# Shaping a minibinder for a Gemmobacter PAS domain

An arginine stands on a loop in the middle of this site, with a glutamate close by on one side and a run of glycine, alanine and proline on the other. The target is a PAS domain-containing protein from Gemmobacter, possibly just one domain of it, and the binder has 75 residues. Every structure and binding effect here is a model's prediction, presumably a reasonable guess, and none is a measurement.

Target: MGAERSNLARLQRAPATAPMAAVLRAHWQRLRKGEALPRRDEFAPRELAPVLSSMFLIEGTERGAARFLIAGRVLCALYGMELRGAPLALLFEPAARGEIAGIVAAMSEDPATVDLTLRAGQSTGRPALLARMTLLPLANRAGTRDLAIGTMEVSTPFMESAPLWPNGEFGQAPRRFGIERCLRGPLRAGGADAPEPPPRGVPLLRLVE

Starting binder: MTLLDEYLENVDRDDPEAIDEGRQKLFKEYEEKIEEEEDDEEIRRLLDEIDELIDLLEYEFDENGNVVPRLRKRR

Structure prediction before any mutation:
């Protein structure tokens, strides 16, 4: 029983560690073969079930922007909308939108892992939020589109029902994040003898829950 | 005729609110069908239709940072 109280105190300060990102990163790393990036079709949704609600898949567009191909229910709830097709920049305050576009473009040119510390500033009736976003590059088909898979985790407890913050206080304005810190990590070579990817019965990720 | 076909034939492409409401409804309909479906090939087909809808969507930011959806023509 004392462990639960200690865990609650950590949860009130989490997710500074980004535990969902750690699960995704481990799976992503296991799929790598040497210097090769994982392909979208190598991800098995069943193996990622614990993180699907916080997870997303983005692709680059011709203008260097990125858009969602898949977005988990936690992200959609935060913005009160279906995010598939919408620009990644939607999550960010206008002043940060050039920066996130540059970050994604740089990943396309020189693949790296990216870890972001995000902040939505305090306003009347809305406490400040901290979040972590991780972006992991994927192999693209030949062409102009670039893929990345990622997670986003908010540091304060997120209400899963009708959230009080994104749509409730000043009309329908969702929380927009600034970028407080960006860490670019070099790619590590994947392990030899990585297991074969699962059969291609079901495409990468569907929205669950 | 697919759910996507029906949406594209009926939506007012000059009305961003109609586009937005219709796409949200359509995504929800696809998700409900996928959740009930156990056949991997049918799930893949439904996800391919979702991917096509995503490909047809384009967004602009207005002066206030809000998004305005548009639909491009099918190939």
């Amino acid at each position: 029983m004392g462990a639960e109280r200690s865990n609650l105190a950590r949860l009130q300060r989490a997710p500074a560690t980004a535990p969902m990102a750690a699960v995704l990163r481990a799976h992503w790393q296991r799929l790598r073969k040497g210097e090769a990036l994982p392909r979208r079709d190598e991800f098995a949704p069943r193996e990622l079930a614990p993180v699907l609600s916080s997870m997303f898949l983005i692709e680059g567009t011709e203008r260097g922007a990125a858009r969602f191909l898949i977005a988990g229910r936690v992200l959609c709830a935060l913005y009160g909308m279906e995010l598939r097709g919408a620009p990644l920049a939607l999550l960010f305050e206008p002043a940060a939108r050039g920066e996130i576009a540059g970050i994604v473009a740089a990943m396309s040119e020189d693949p790296a892992t990216v870890d972001l510390t995000l902040r939505a500033g305090q306003s009347t009736g809305r406490p400040a939020l901290l979040a972590r976003m991780t972006l992991l590059p994927l192999a693209n088909r030949a062409g102009t589109r670039d893929l990345a898979i990622g997670t986003m985790e908010v540091s304060t407890p997120f209400m899963e029902s009708a959230p009080l913050w994104p749509n409730g206080e000043f009309g329908q304005a969702p929380r927009r994040f600034g970028i407080e810190r960006c860490l670019r990590g070099p790619l590590r070579a994947g392990g030899a003898d990585a297991p074969e990817p699962p059969p291609r019965g079901v495409p990468l990720l569907r929205l669950v829950e | 005729m697919t759910l996507l076909d029906e949406y594209l034939e009926n939506v007012d492409r000059d009305d961003p609110e109609a586009i937005d409401e219709g796409r949200q409804k359509l995504f929800k309909e696809y998700e409900e069908k996928i959740e009930e479906e156990e056949d991997d090939e049918e799930i893949r087909r439904l996800l391919d239709e979702i991917d096509e809808l995503i490909d047809l969507l384009e967004y602009e930011f207005d002066e206030n940072g809000n998004v305005v959806p548009r639909l491009r023509k099918r190939r």

That arginine is the target's R84. Each candidate is compared with its parent, the best design so far, and its changes are dropped unless it becomes the new parent. Changed residues always belong to the binder, and the residues they touch belong to the target.

## Helices and strands facing the target

R23 hydrogen-bonds to the backbone of the target's E82, L47 rests against R206, and R44 has no steady partner. Does R23F+R44A+L47M send binding up, down or nowhere? Far down, by prediction, with no reliable pose. Phenylalanine cannot donate arginine's hydrogen bond, but any of the changes could be responsible.

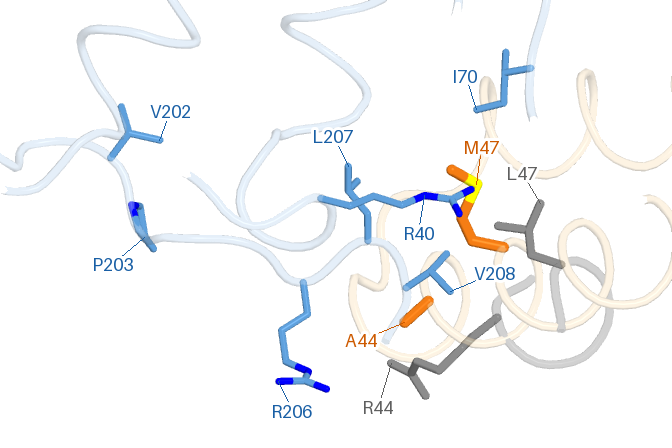
L47M and R44A near the target's R40 and R206, with old side chains gray, new ones orange and target residues blue. Each close-up shows one of several predicted models, with close polar atoms joined by dashes; the description keeps to bonds found in a majority of the models.

G65, on the second strand, grazes the target's R97 and R176. Would G65S be worth keeping? Not especially, as predicted binding barely moves. Serine also brushes P94, while elsewhere the binder's Q24 gains contact with E82 and its F61 loses A89, perhaps an even trade.

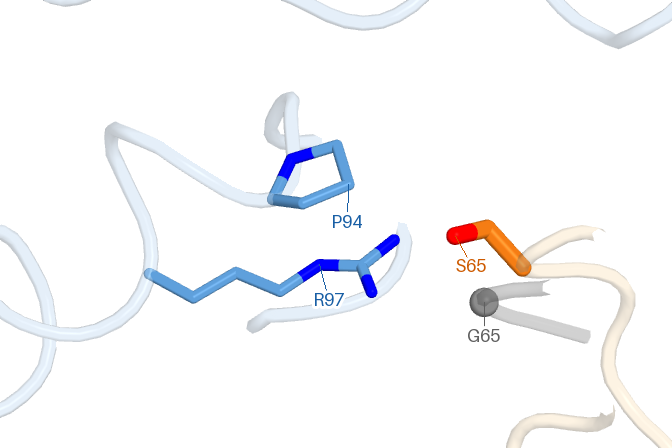
G65S beside the target's P94 and R97.

Y59, on the first strand, lies across the target's G85, A86 and P87. Does Y59W damage binding? No, it is predicted to hold steady. The larger ring reaches M81 and hydrogen-bonds to the G85 backbone, and the binder's R23 gains a bond to the R84 backbone. Its D55 loses a salt bridge to R145, however, which may offset these gains.

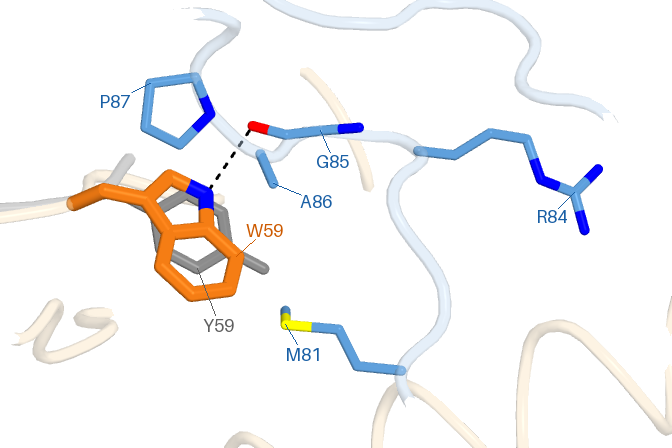
Y59W with the target's M81, G85, A86 and P87.

## The charged helical face

D55 forms salt bridges with the target's R67 and R145. What happens with D55S? Binding likely falls sharply, and the model cannot place the binder with confidence. Serine has no charge to offer these arginines. Since the previous candidate lost the R145 bridge without harm, the target's R67 is probably the more important partner.

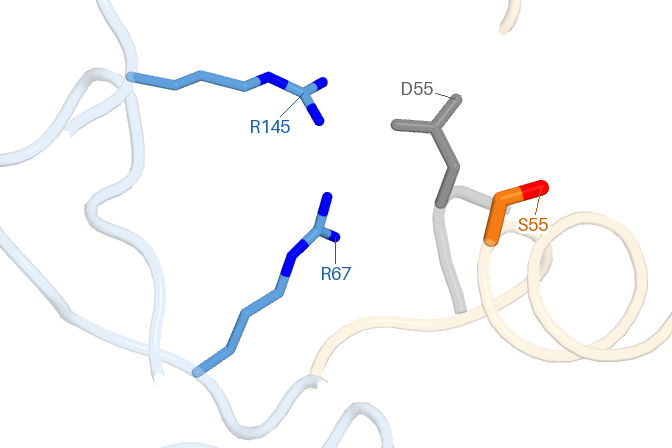
An overlay of D55S by the target's R67 and R145.

F27 leans on the target's E82 and R84, D51 pairs with R40, and V67 touches L90. Does F27W+D51G+V67I weaken or strengthen the association? It is predicted to weaken it greatly, leaving no dependable pose. A bulkier ring may crowd the loop, and glycine both removes a charge and loosens a helix, but these effects cannot be separated.

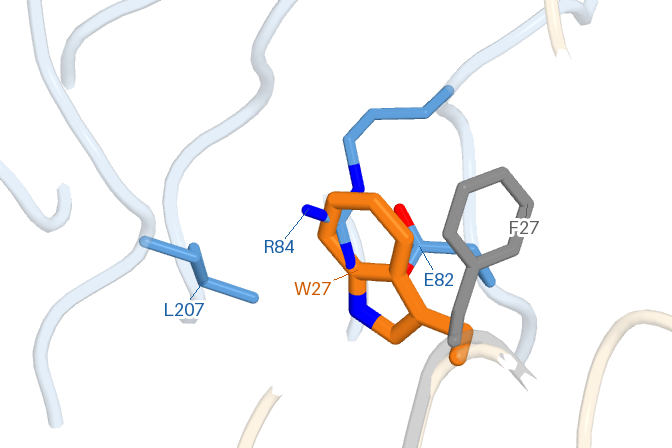
An overlay of F27W near the target's E82, R84 and L207.

E31 makes a salt bridge with the target's R84 while sitting near the like-charged E82. Is binding up, down or flat with E31D? Up, by a large predicted margin, and this candidate becomes the parent. Aspartate keeps the same partners, but the pose shifts. A side chain one carbon shorter may let the helix settle better against the loop, though the contacts alone do not explain the gain.

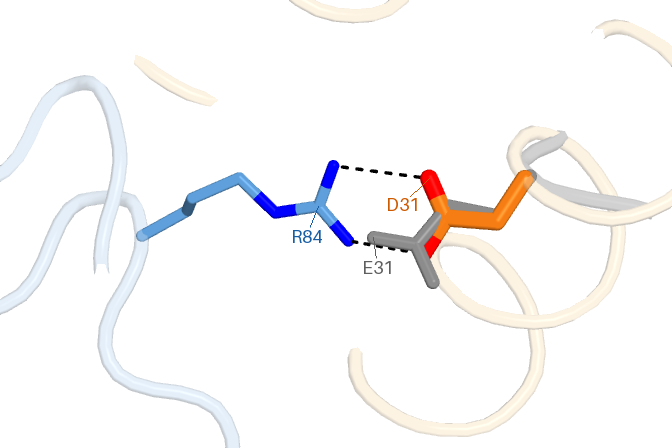
An overlay of E31D beside the target's R84.

R23 now rests on the target's E82 as well as bonding to its backbone, F27 covers E82 and R84, and D31 pairs with R84. Is R23K+F27H+D31E worth adopting? No, predicted binding declines steeply and the pose becomes uncertain. Restoring glutamate undoes a helpful change, and the more polar histidine may also pack less well.

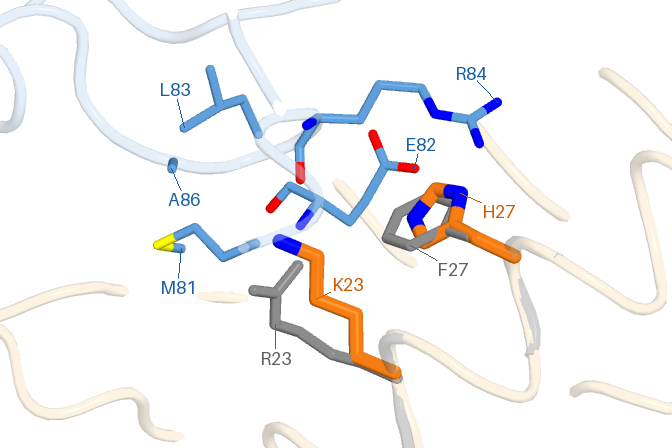
An overlay of R23K and F27H along the target's M81, E82 and R84.

## Positions outside the contact surface

D20, on the second helix, has no lasting contact with the target. Does D20N hurt binding? It does, badly, in the prediction. Asparagine finds no partner either. The binder's V67 gains contact with M81 and its G65 loses a backbone hydrogen bond to R97, but these distant differences hardly explain so large a drop.

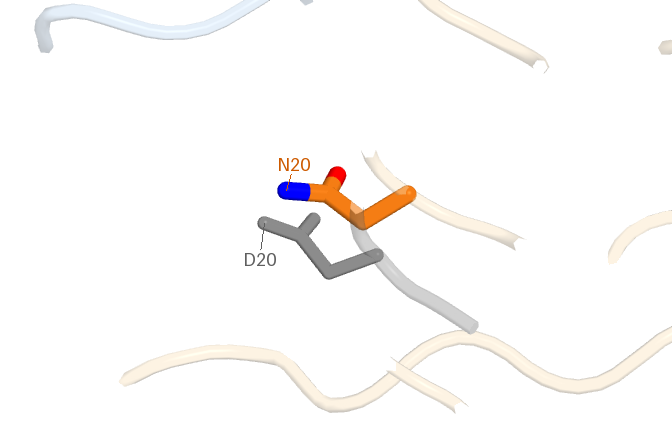
D20N, with no target residue close enough to draw.

T2, at the start of the binder's chain, also lacks a steady partner. What does T2S do to binding? It likely stays put. Serine remains clear of the target, and a new hydrogen bond from the binder's G65 backbone to R176 brings no evident benefit.

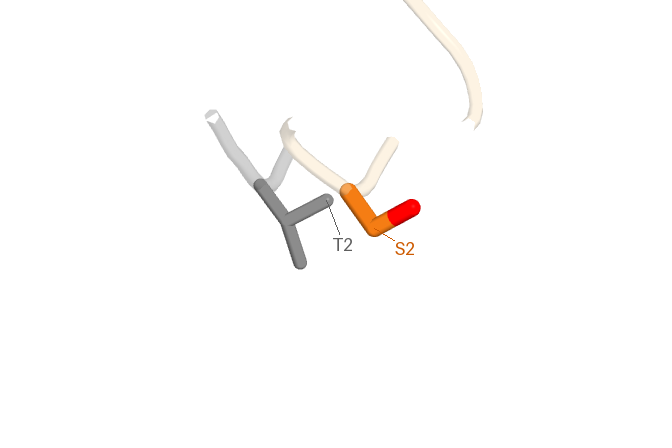
T2S, with no target residue within drawing range.

## The strands and their neighbors

F61 nestles among the target's P87, A89, L90 and R97. Does F61Y strengthen or weaken the association? It weakens it, according to the model. The pose shifts and tyrosine retains only R97. Its hydroxyl probably fits poorly into this largely nonpolar patch, pushing the ring away.

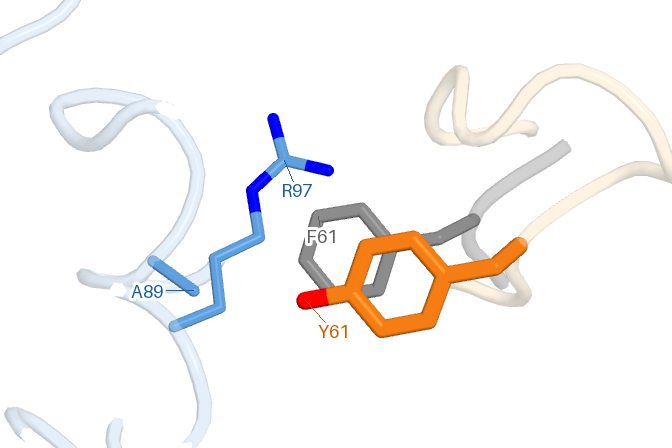
An overlay of F61Y by the target's A89 and R97.

Q24 just reaches the target's M81 and E82, Y59 covers G85 through P87, and F61 occupies the patch around L90. Up, down or flat for Q24Y+Y59L+F61Y? Sharply down, the model predicts, with no trustworthy pose. F61Y is unfavorable by itself, and replacing a flat ring with leucine at 59 may add to the cost.

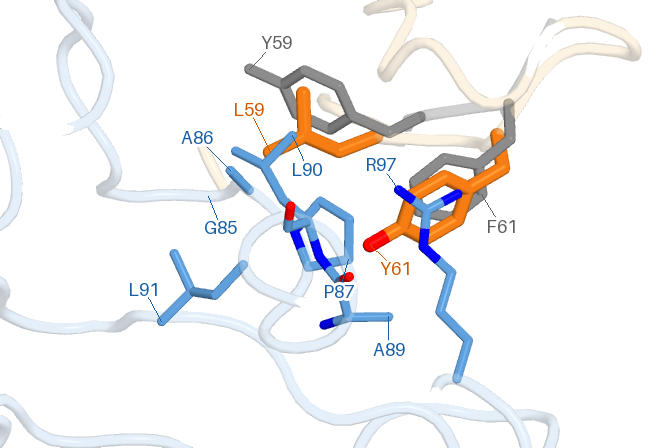
An overlay of F61Y and Y59L near the target's G85, P87, L90 and R97.

Y59 lies on that same loop, V67 touches the target's P87 and L90, and V68 has no regular partner. Would Y59W+V67P+V68I be worth keeping? Yes, predicted binding improves, making this the new parent. Tryptophan again adds M81 and the bond to the G85 backbone, proline keeps only L90, and isoleucine stays out of contact. The binder's Q24 gains a hydrogen bond to the E82 backbone as its R23 stops packing there.

Proline may stiffen the strand in a useful shape. Still, Y59W alone was neutral in an earlier parent, so the credit belongs to the set.

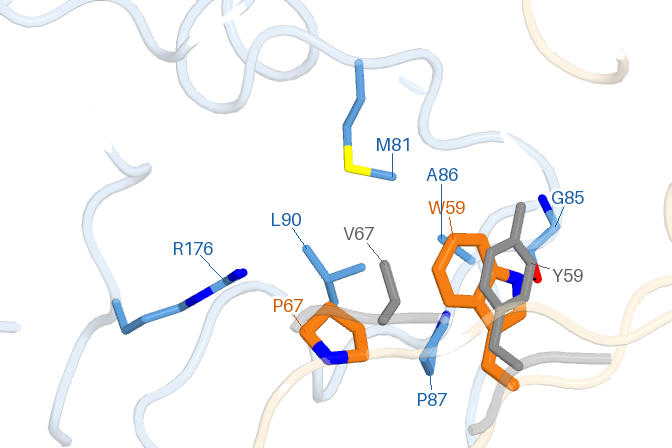
Y59W and V67P with the target's M81, G85, P87 and L90.

Q24 now sits against the target's M81 and E82 and bonds to the E82 backbone. L57 skims R67, R84 and G85, and the G65 backbone bonds to R97. Does Q24L+L57K+G65T damage binding? Yes, it is expected to suffer heavily, and no convincing pose emerges. Leucine lacks glutamine's polar tip, lysine brings positive charge toward arginines, and threonine restricts the backbone, so there are several possible causes.

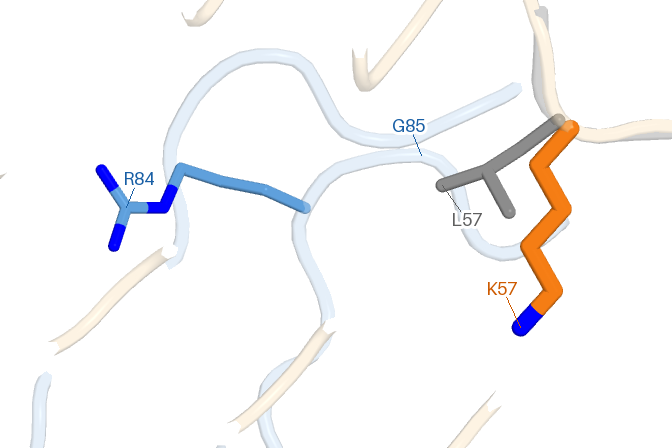
An overlay of L57K beside the target's R84 and G85.

## The second helix and its surroundings

Y30 makes no consistent contact with the target. What becomes of binding with Y30L? It likely drops a long way, and the model finds no secure pose. No lost contact accounts for this. The tyrosine may instead support the binder's fold near F27 and D31.

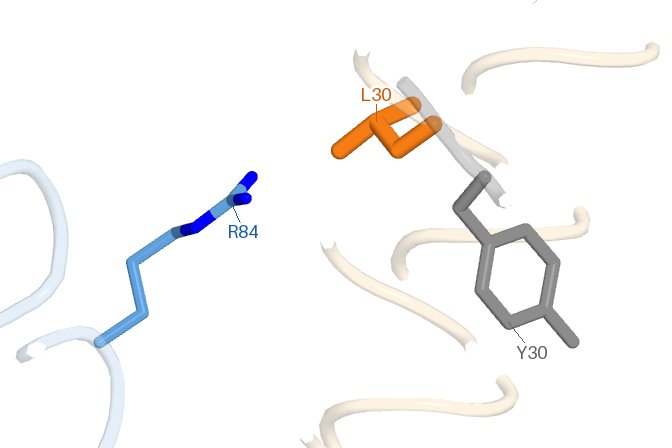
An overlay of Y30L near the target's R84.

D20, R44 and N66 all lack steady partners on the target. Does D20N+R44K+N66D weaken or strengthen the association? Neither, by prediction. In a shifted pose, N20 touches the target's W165, D66 pairs with R176 and R23 bonds to the R84 backbone, while K44 stays free. These gains might offset a cost from D20N, or that change may simply be harmless in this parent.

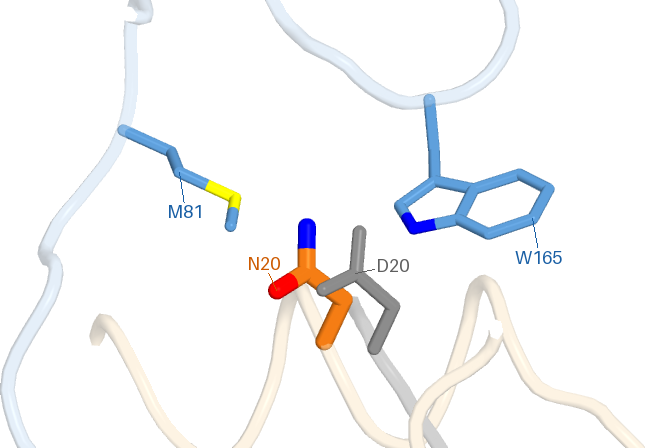
D20N near the target's M81 and W165.

Q24 holds the target's M81 and E82, F27 covers E82 and R84, and F61 rests in the patch around L90. Does Q24H+F27D+F61N move binding up, down or not at all? Far down in the model, which cannot settle on a pose. Small polar groups replace the phenyl rings and an acid lands beside E82, though no single change can be blamed.

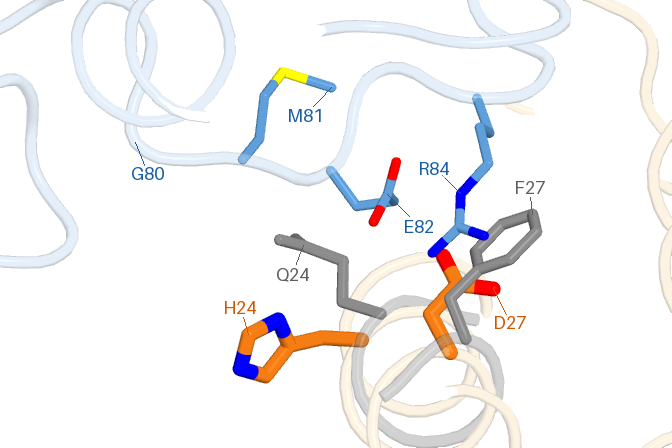
An overlay of Q24H and F27D along the target's M81, E82 and R84.

F27 and F61 have those same partners, while I54 packs against the target's R67, L69, R84 and G85 and bonds to R67 through its backbone. Is F27H+I54T+F61Y worth taking? No, predicted binding falls severely and the placement is unreliable. Each change makes a hydrophobic contact more polar, a plausible cause, although only F61Y has been tried alone.

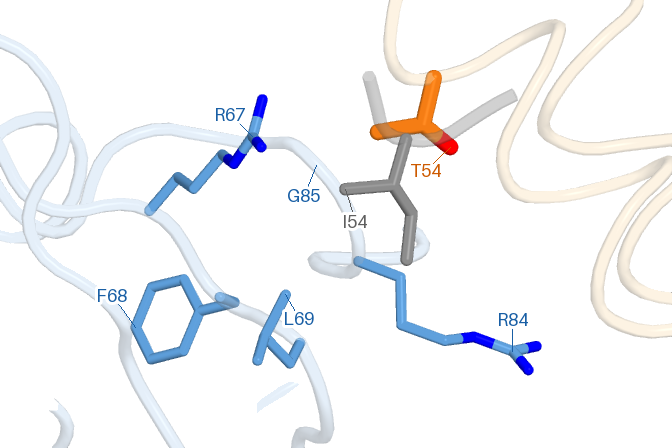
An overlay of I54T among the target's R67, L69, R84 and G85.

## The whole interface

The best design carries E31D+Y59W+V67P+V68I. It is predicted to bind far better than the starting binder, with a confidently modelled interface.

Final binder: MTLLDEYLENVDRDDPEAIDEGRQKLFKEYDEKIEEEEDDEEIRRLLDEIDELIDLLEWEFDENGNPIPRLRKRR

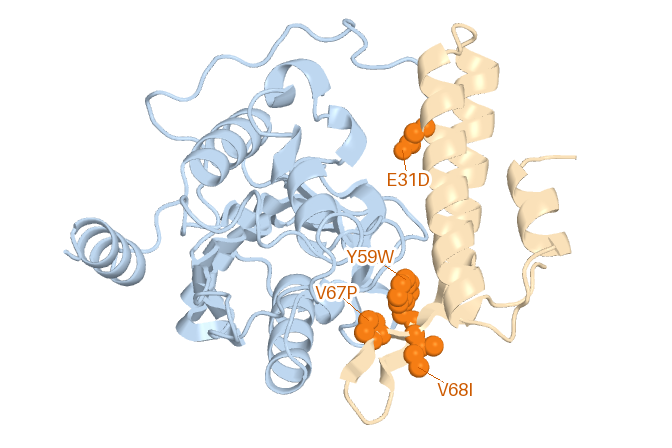
The final complex, with the target pale blue, the binder pale orange and side chains that differ from the start as orange spheres.

The predictions favor acids facing the target's arginines: aspartate rather than glutamate at binder position 31 for R84, and aspartate at 55 for R67. They favor phenylalanine at 61 against P87, A89, L90 and R97, and a large aromatic at 59 over G85 through P87, with tryptophan doing best alongside the binder's P67 and I68.

The binder's F27 and I54 supply hydrophobic packing around R84, while its R23 and Q24 bond to the E82 backbone and its G65 bonds to R97. Evidence for keeping these comes mostly from combined changes, and serine is tolerated at 65 in the starting design.

The model disfavors removing the charge at 55, adding a hydroxyl at 61 and making several packing residues polar at once. It also argues against treating positions without contacts as free to change, since Y30L is costly and D20N can be too.